Mutating a nanobody against an acyl-CoA-binding protein

The target is an acyl-CoA-binding protein from Bacteroidota, possibly a single domain of it. The site spans helical surfaces and nearby loops, and the binder is a 121-residue nanobody.

Target sequence: MELQELFEQAVAGTKTLTEKPDNETLLKLYSLYKQATEGDNAESGPSNPFDFVAKFKHEAWDKLKGTSREEAMEKYIALVNVLKGQ

Starting nanobody: EVQLVESGGRLVRTGGSLRLSCAASGDVDSIPAVGWFRQAPGKEREVVAEIVRQRPDTWHADFVKGRFTISRDNAKNTVYLQMNSLKPEDTAVYYCAAQEIWYDDGVWPHWGQGTQVTVSS

Predicted starting complex, target first:
Amino acid sequence: MELQELFEQAVAGTKTLTEKPDNETLLKLYSLYKQATEGDNAESGPSNPFDFVAKFKHEAWDKLKGTSREEAMEKYIALVNVLKGQ
Amino acid sequence: EVQLVESGGRLVRTGGSLRLSCAASGDVDSIPAVGWFRQAPGKEREVVAEIVRQRPDTWHADFVKGRFTISRDNAKNTVYLQMNSLKPEDTAVYYCAAQEIWYDDGVWPHWGQGTQVTVSS
């Protein structure tokens, strides 16, 4: 099965999780998804100073700068596999 | 399954001080940030202050800077709002609310029932 197809299956698989992942894992899922689908973060940080959740998401994606889309897909798939084994 | 309970609201005189508490229970580890909001009669609800649970980040609205201070005690899962130099325009129902990473940005899925603060002249 090709990498893109495995990635799409992993994305769909997150919709079937029975327990909400912890915050660190949620940020990893978010940032890897954005890196895999959009590449390096080129967005300005959130303009709203009291939206700390948006700030955390922006920071998590920004930390992945330089990671290839292929590598981000592989890491996303691995993370989802761990979550589904629980 | 996060529950928030405010306490500490009461009648105080102009110039007085008051400390509000917001006790969190349930899945508190899912809560990255807690905010205080207020709603005066006939007005829209407005954000007053916000604190991050695991980092030293805080934010205060300009209309309360220098007078109100948000703080936390993570061992008690409690967030506080210290209100000093109170004015009649601070009269409102004060609510605590929590964000979660799981929800879209700007969404506050968890709210307390509110505590009334009344500042008399």

Residues are numbered sequentially along each chain, not by an antibody scheme, and all mutations are in the binder. Every structure and binding effect here is computed, not measured.

Problem 1. W102 in CDR3 rests against target K20 and L26. Classify the predicted effect of W102E on binding as increased, decreased or unchanged.

Solution. Essentially unchanged. Glutamate keeps both contacts and forms a salt bridge with K20, while binder D57 loses its bridge to target K55. The indole ring appears dispensable, but the starting design remains the current lead.

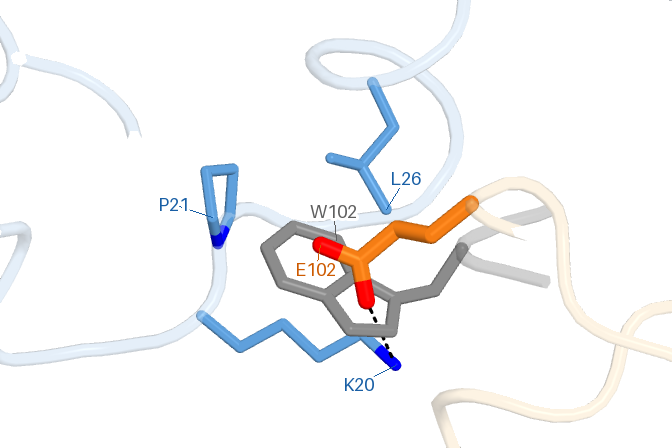
W102E beside target K20, P21 and L26, with the old side chain gray, the new one orange and target residues blue. These views use one predicted model apiece and draw its polar contacts as dashes; some don't hold up in repeat predictions, and the text doesn't count them.

Problem 2. R55 in CDR2 pairs with target E59, touches F56 and lies near the target's like-charged K55. Explain what R55Y does to binding.

Solution. It is predicted to impair binding. The variant cannot be placed reliably, so the cause is uncertain, though losing a positive charge near E59 may contribute.

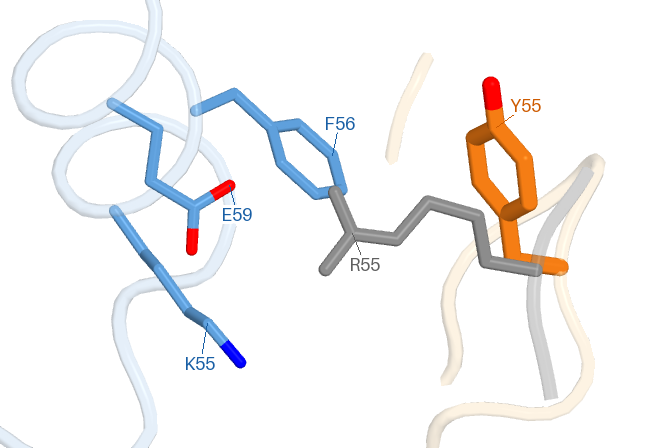
R55Y with target K55, F56 and E59.

Problem 3. P32 in CDR1 touches target F56. Does P32F undermine what the current lead already does well?

Solution. No, it builds on it, improving predicted binding. Phenylalanine reaches target N23, F52, V53 and F56, and probably covers this largely hydrophobic patch better than proline. Binder I31 also gains a backbone hydrogen bond to target N23, and binder R55 a salt bridge to target E24. P32F is carried forward.

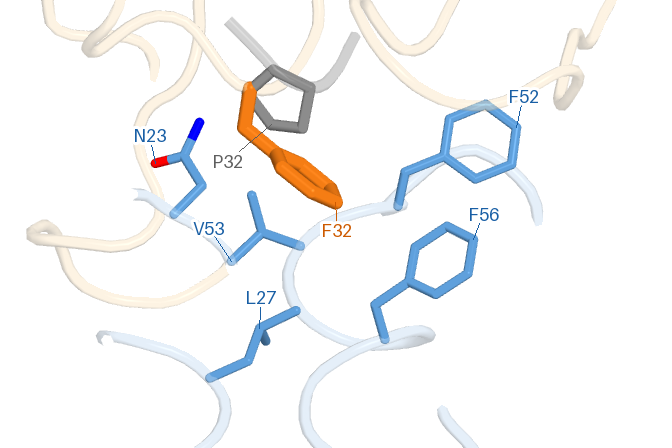
P32F among target N23, L27, F52, V53 and F56.

Problem 4. I101 in CDR3 nestles against target N23, L26, L27 and V53, with a backbone hydrogen bond to K57. Does I101N make a better or a worse binder?

Solution. A far worse one, by prediction. No dependable bound structure emerges, but a polar amide is probably a poor partner for two leucines and a valine.

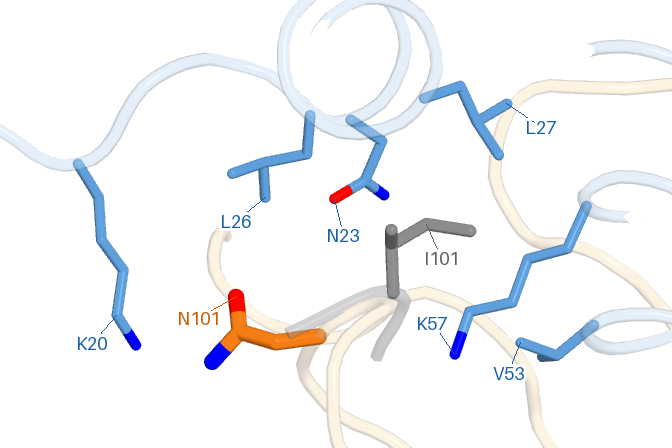
I101N near target N23, L26, L27 and V53.

Problem 5. The current lead retains I101 against those same target residues. How would binding shift with I101R?

Solution. It is expected to weaken greatly, again with no reliable placement. Arginine is long and charged, whereas asparagine is short and neutral, so the two trials together suggest a need for a hydrophobic side chain.

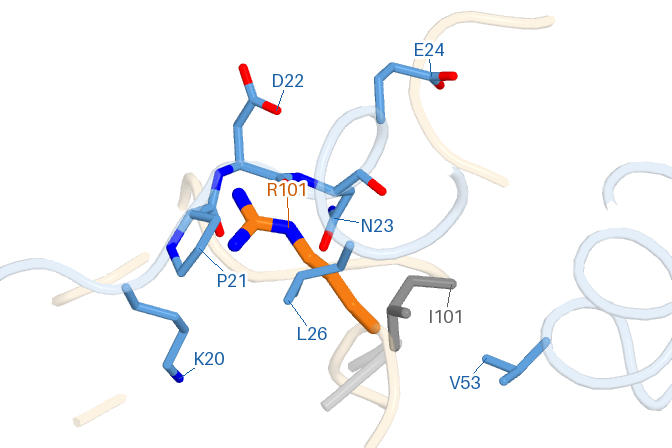
I101R, laid onto the earlier design's pose, near target N23, E24, L26 and V53.

Problem 6. D105 in CDR3 touches target A54 and forms a salt bridge with K57. Does D105Y strengthen or weaken the complex?

Solution. It sharply weakens the modelled complex. Tyrosine lies against target D51 and A54, but this packing apparently cannot replace the charge pairing with K57.

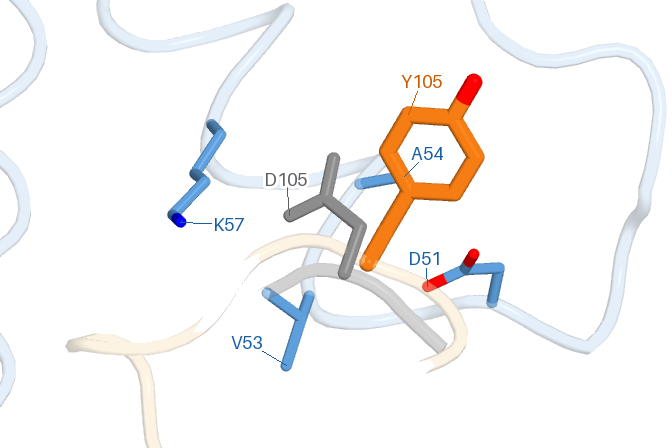
D105Y with target D51, V53, A54 and K57.

Problem 7. V52 in CDR2 sits against the target's F52. Classify the effect of V52W on binding.

Solution. Greatly decreased, in the prediction. How the variant would sit is unclear, but tryptophan may be too bulky for the space that valine occupies.

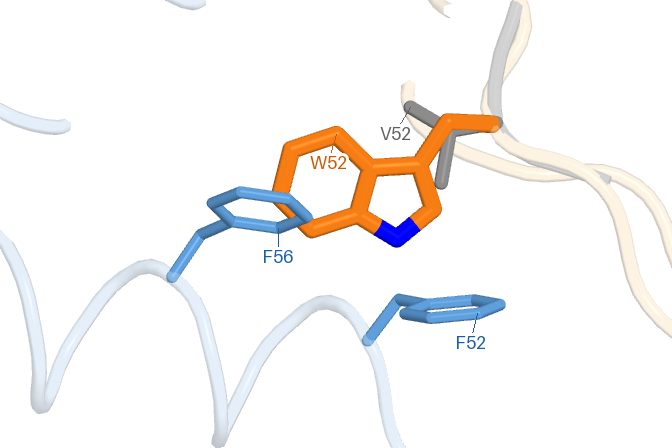
V52W, laid onto the earlier design's pose, beside target F52 and F56.

Problem 8. G106 in CDR3 makes a backbone hydrogen bond to target D51. Explain what G106L does to binding.

Solution. It impairs predicted binding. Leucine only grazes D51, and binder D105 loses hold of target A54 and K57. The loop probably shifts without gaining anything in return.

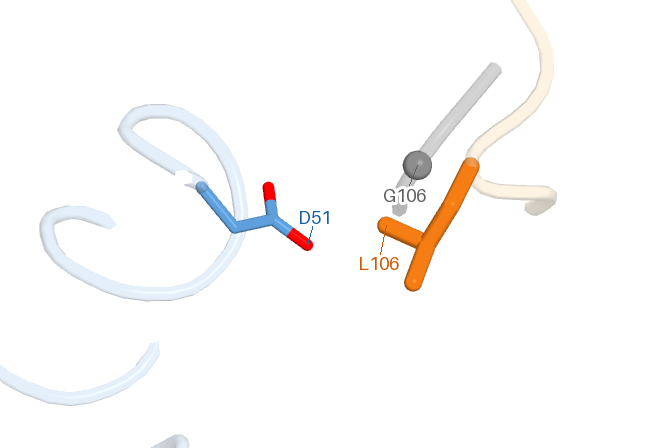
G106L beside target D51.

Problem 9. Binder F32 contacts target N23, F52, V53 and F56. Does F32T undermine the current lead?

Solution. Yes, computed binding falls. Threonine hydrogen-bonds to N23 and still touches V53 and F56, but misses F52. The links from binder I31 and R55 to target N23 and E24 also disappear. Like proline, threonine seems too small for the patch.

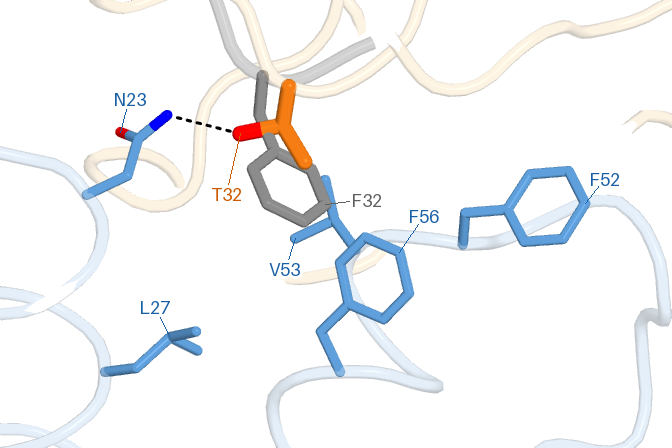
F32T among target N23, L27, F52, V53 and F56.

Problem 10. E50 in CDR2 lies against target F52. Assess whether E50D gives a better or a worse binder.

Solution. A far better binder is predicted. Aspartate touches both F50 and F52 of the target, and binder Q99 gains a hydrogen bond to target D51. The charge is the same, so the side chain, one methylene shorter, probably lets the surfaces fit more closely. E50D joins P32F in the current lead.

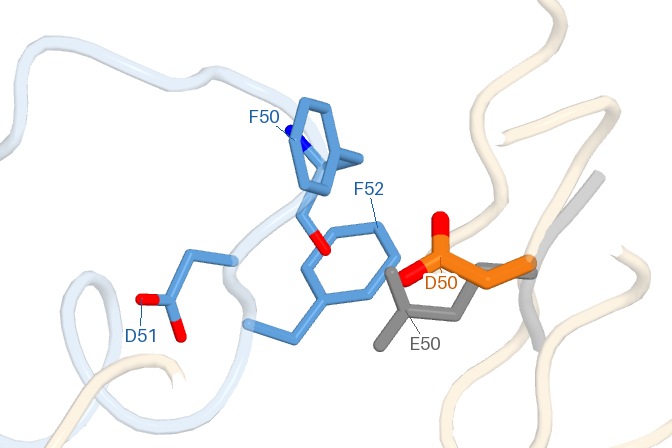
E50D with target F50, D51 and F52.

Problem 11. Binder G106 still bonds to target D51 through its backbone. How would binding shift with G106P?

Solution. It is expected to strengthen. Proline makes no lasting target contact itself, but binder Q99 gains a hydrogen bond to the backbone of target V53. Binder D104 now pairs with target K57, which binder Y103 and D105 release. Proline may hold CDR3 in a useful shape that, unlike the leucine variant, keeps an acid beside K57. G106P is carried forward.

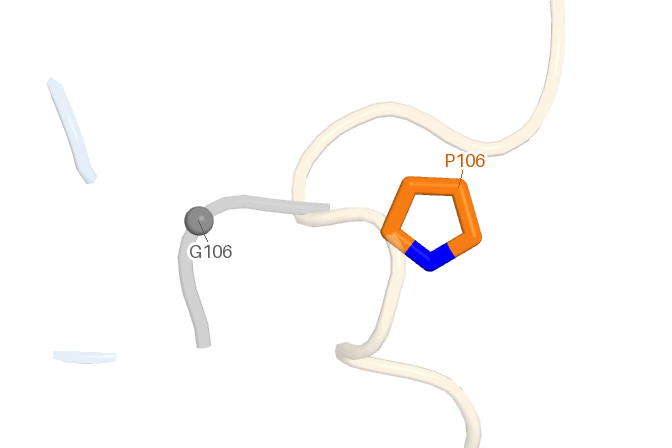
G106P, with the old binder laid onto the new pose and no target residue close enough to draw.

Problem 12. Binder D50 contacts target F50 and F52. With P106 now in the binder, does D50E strengthen or weaken the complex?

Solution. It greatly weakens the predicted complex. Glutamate touches only F52, binder A33 loses contact with that ring, and binder Q99 loses its bond to target V53. Length seems to matter here with either version of CDR3.

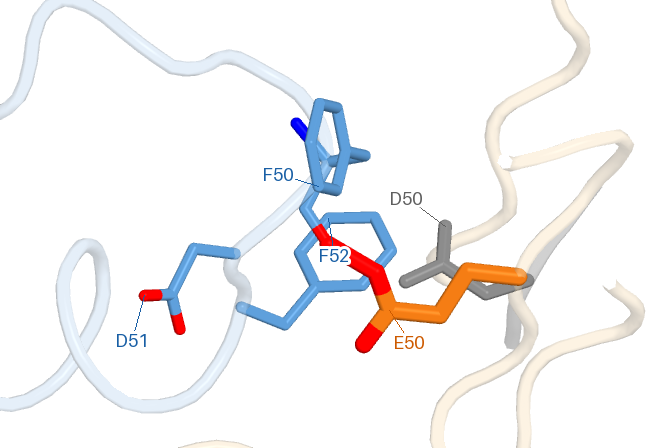
D50E with target F50, D51 and F52.

Problem 13. E100 in CDR3 forms a salt bridge with target K20. Classify the effect of E100K on binding.

Solution. Decreased, as computed. The bridge is gone, and lysine merely brushes target V53. Reversing the charge probably exchanges attraction to K20 for repulsion.

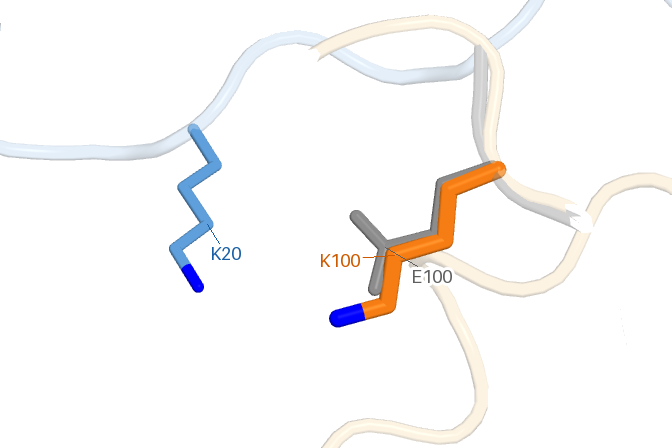
E100K beside target K20.

Problem 14. D57 in CDR2 touches target F52 and F56 and pairs with target K55. Explain what D57G does to binding.

Solution. It leaves predicted binding about the same. Glycine retains only a glancing contact with F52, suggesting that the aspartate and its salt bridge add little overall. The current lead keeps D57.

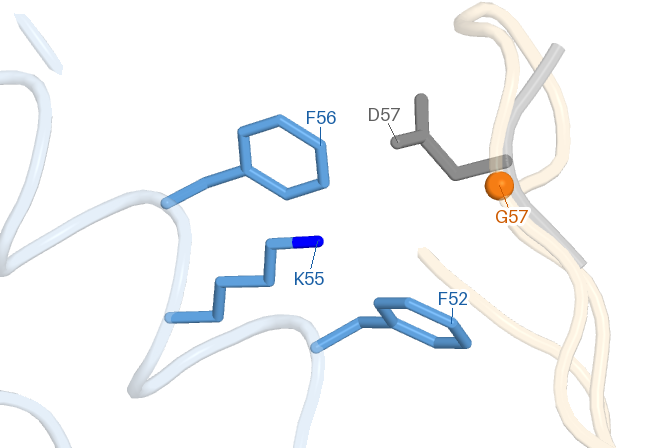
D57G with target F52, K55 and F56.

Problem 15. Binder R55 now bridges to target E24 and E59 and rests on F56. Does R55K undermine the current lead?

Solution. No, it keeps pace in the prediction, though it is not adopted. Lysine stays against F56 but forms neither salt bridge. Given the tyrosine result, a flexible, positive side chain may matter more than those particular pairings.

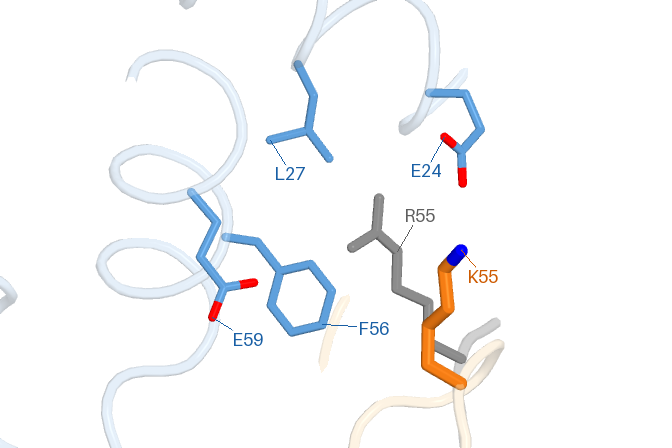
R55K near target E24, L27, F56 and E59.

Problem 16. In the current lead, F32 meets target N23, L27, F52, V53 and F56. Does F32Y make a better or a worse binder?

Solution. A much worse one is predicted. Tyrosine touches the same residues, so the contacts do not explain the drop. One possibility is that its hydroxyl is buried without a hydrogen-bond partner.

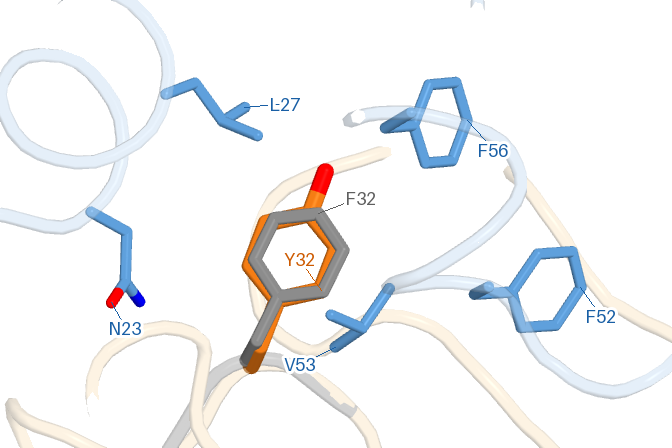
F32Y among target N23, L27, F52, V53 and F56.

Problem 17. Binder D57 remains against target F52 and F56, paired with target K55. How would binding shift with D57W?

Solution. It is expected to weaken severely. Tryptophan contacts all three without the salt bridge, while binder D27 loses a bridge to target K20 and binder Q99 its bond to target V53. Since glycine is tolerated, bulk that displaces the binder is a likelier cause than lost charge.

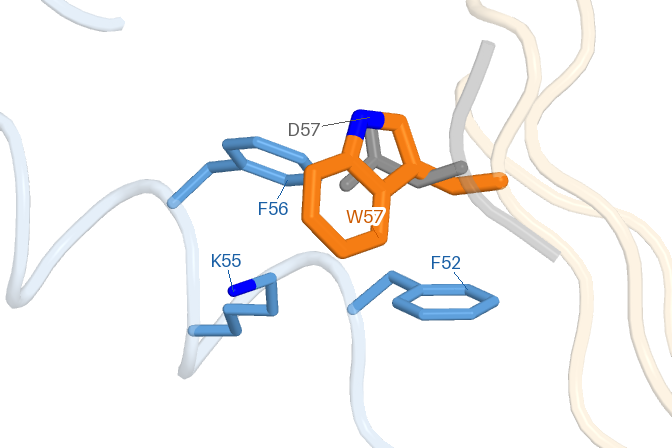
D57W with target F52, K55 and F56.

Problem 18. W59 in CDR2 covers target P49, F50 and F52. Does W59M strengthen or weaken the complex?

Solution. It does neither appreciably, as modelled. Methionine reaches the same residues, so a sizeable hydrophobic side chain seems sufficient without a ring. The current lead keeps W59.

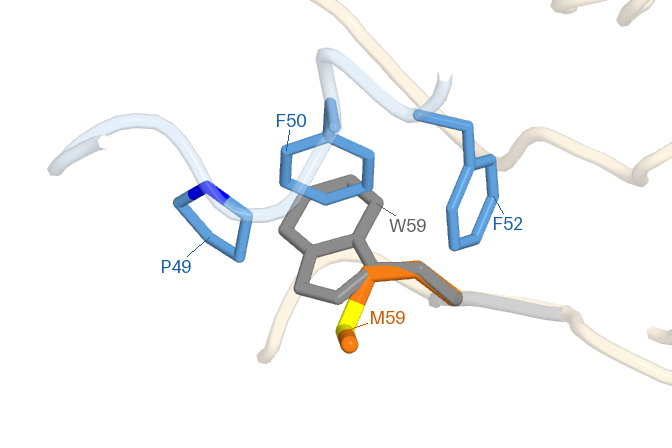
W59M beside target P49, F50 and F52.

The best design of the series carries P32F, E50D and G106P. It is predicted to bind far better than the start, and its interface is modelled with confidence.

Final nanobody: EVQLVESGGRLVRTGGSLRLSCAASGDVDSIFAVGWFRQAPGKEREVVADIVRQRPDTWHADFVKGRFTISRDNAKNTVYLQMNSLKPEDTAVYYCAAQEIWYDDPVWPHWGQGTQVTVSS

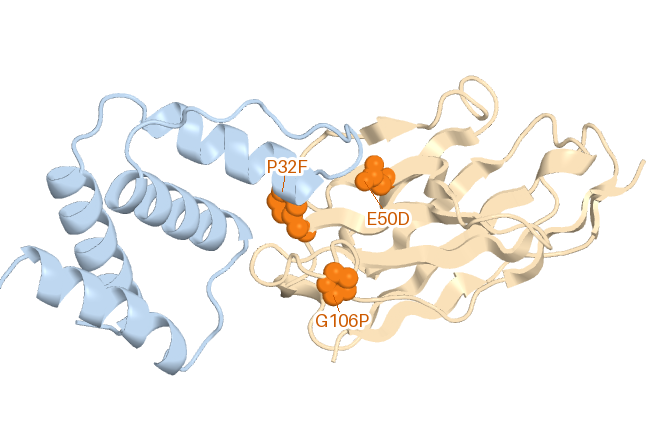
The whole final complex, with the target pale blue, the binder pale orange and side chains that differ from the start as orange spheres.

Against this target, the predictions favor a closely fitted hydrophobic center. Binder F32 covers the patch around target F52, V53 and F56, and binder I101 meets target L26, L27 and V53. In CDR2, they favor aspartate over glutamate at position 50 and compact valine over tryptophan at 52, while 59 accepts tryptophan or methionine.

Around that center, they favor acids facing the target's lysines, with binder E100 at K20 and binder D104 or D105 at K57. Proline at binder position 106 appears to help through loop shape, and either arginine or lysine serves at 55. Glutamate is tolerated at 102, as is glycine at 57. The predictions disfavor smaller or hydroxyl-bearing residues at binder position 32, polar ones at 101, a positive charge at 100, tyrosine at 55 or 105, leucine at 106 and a bulky ring at 52 or 57.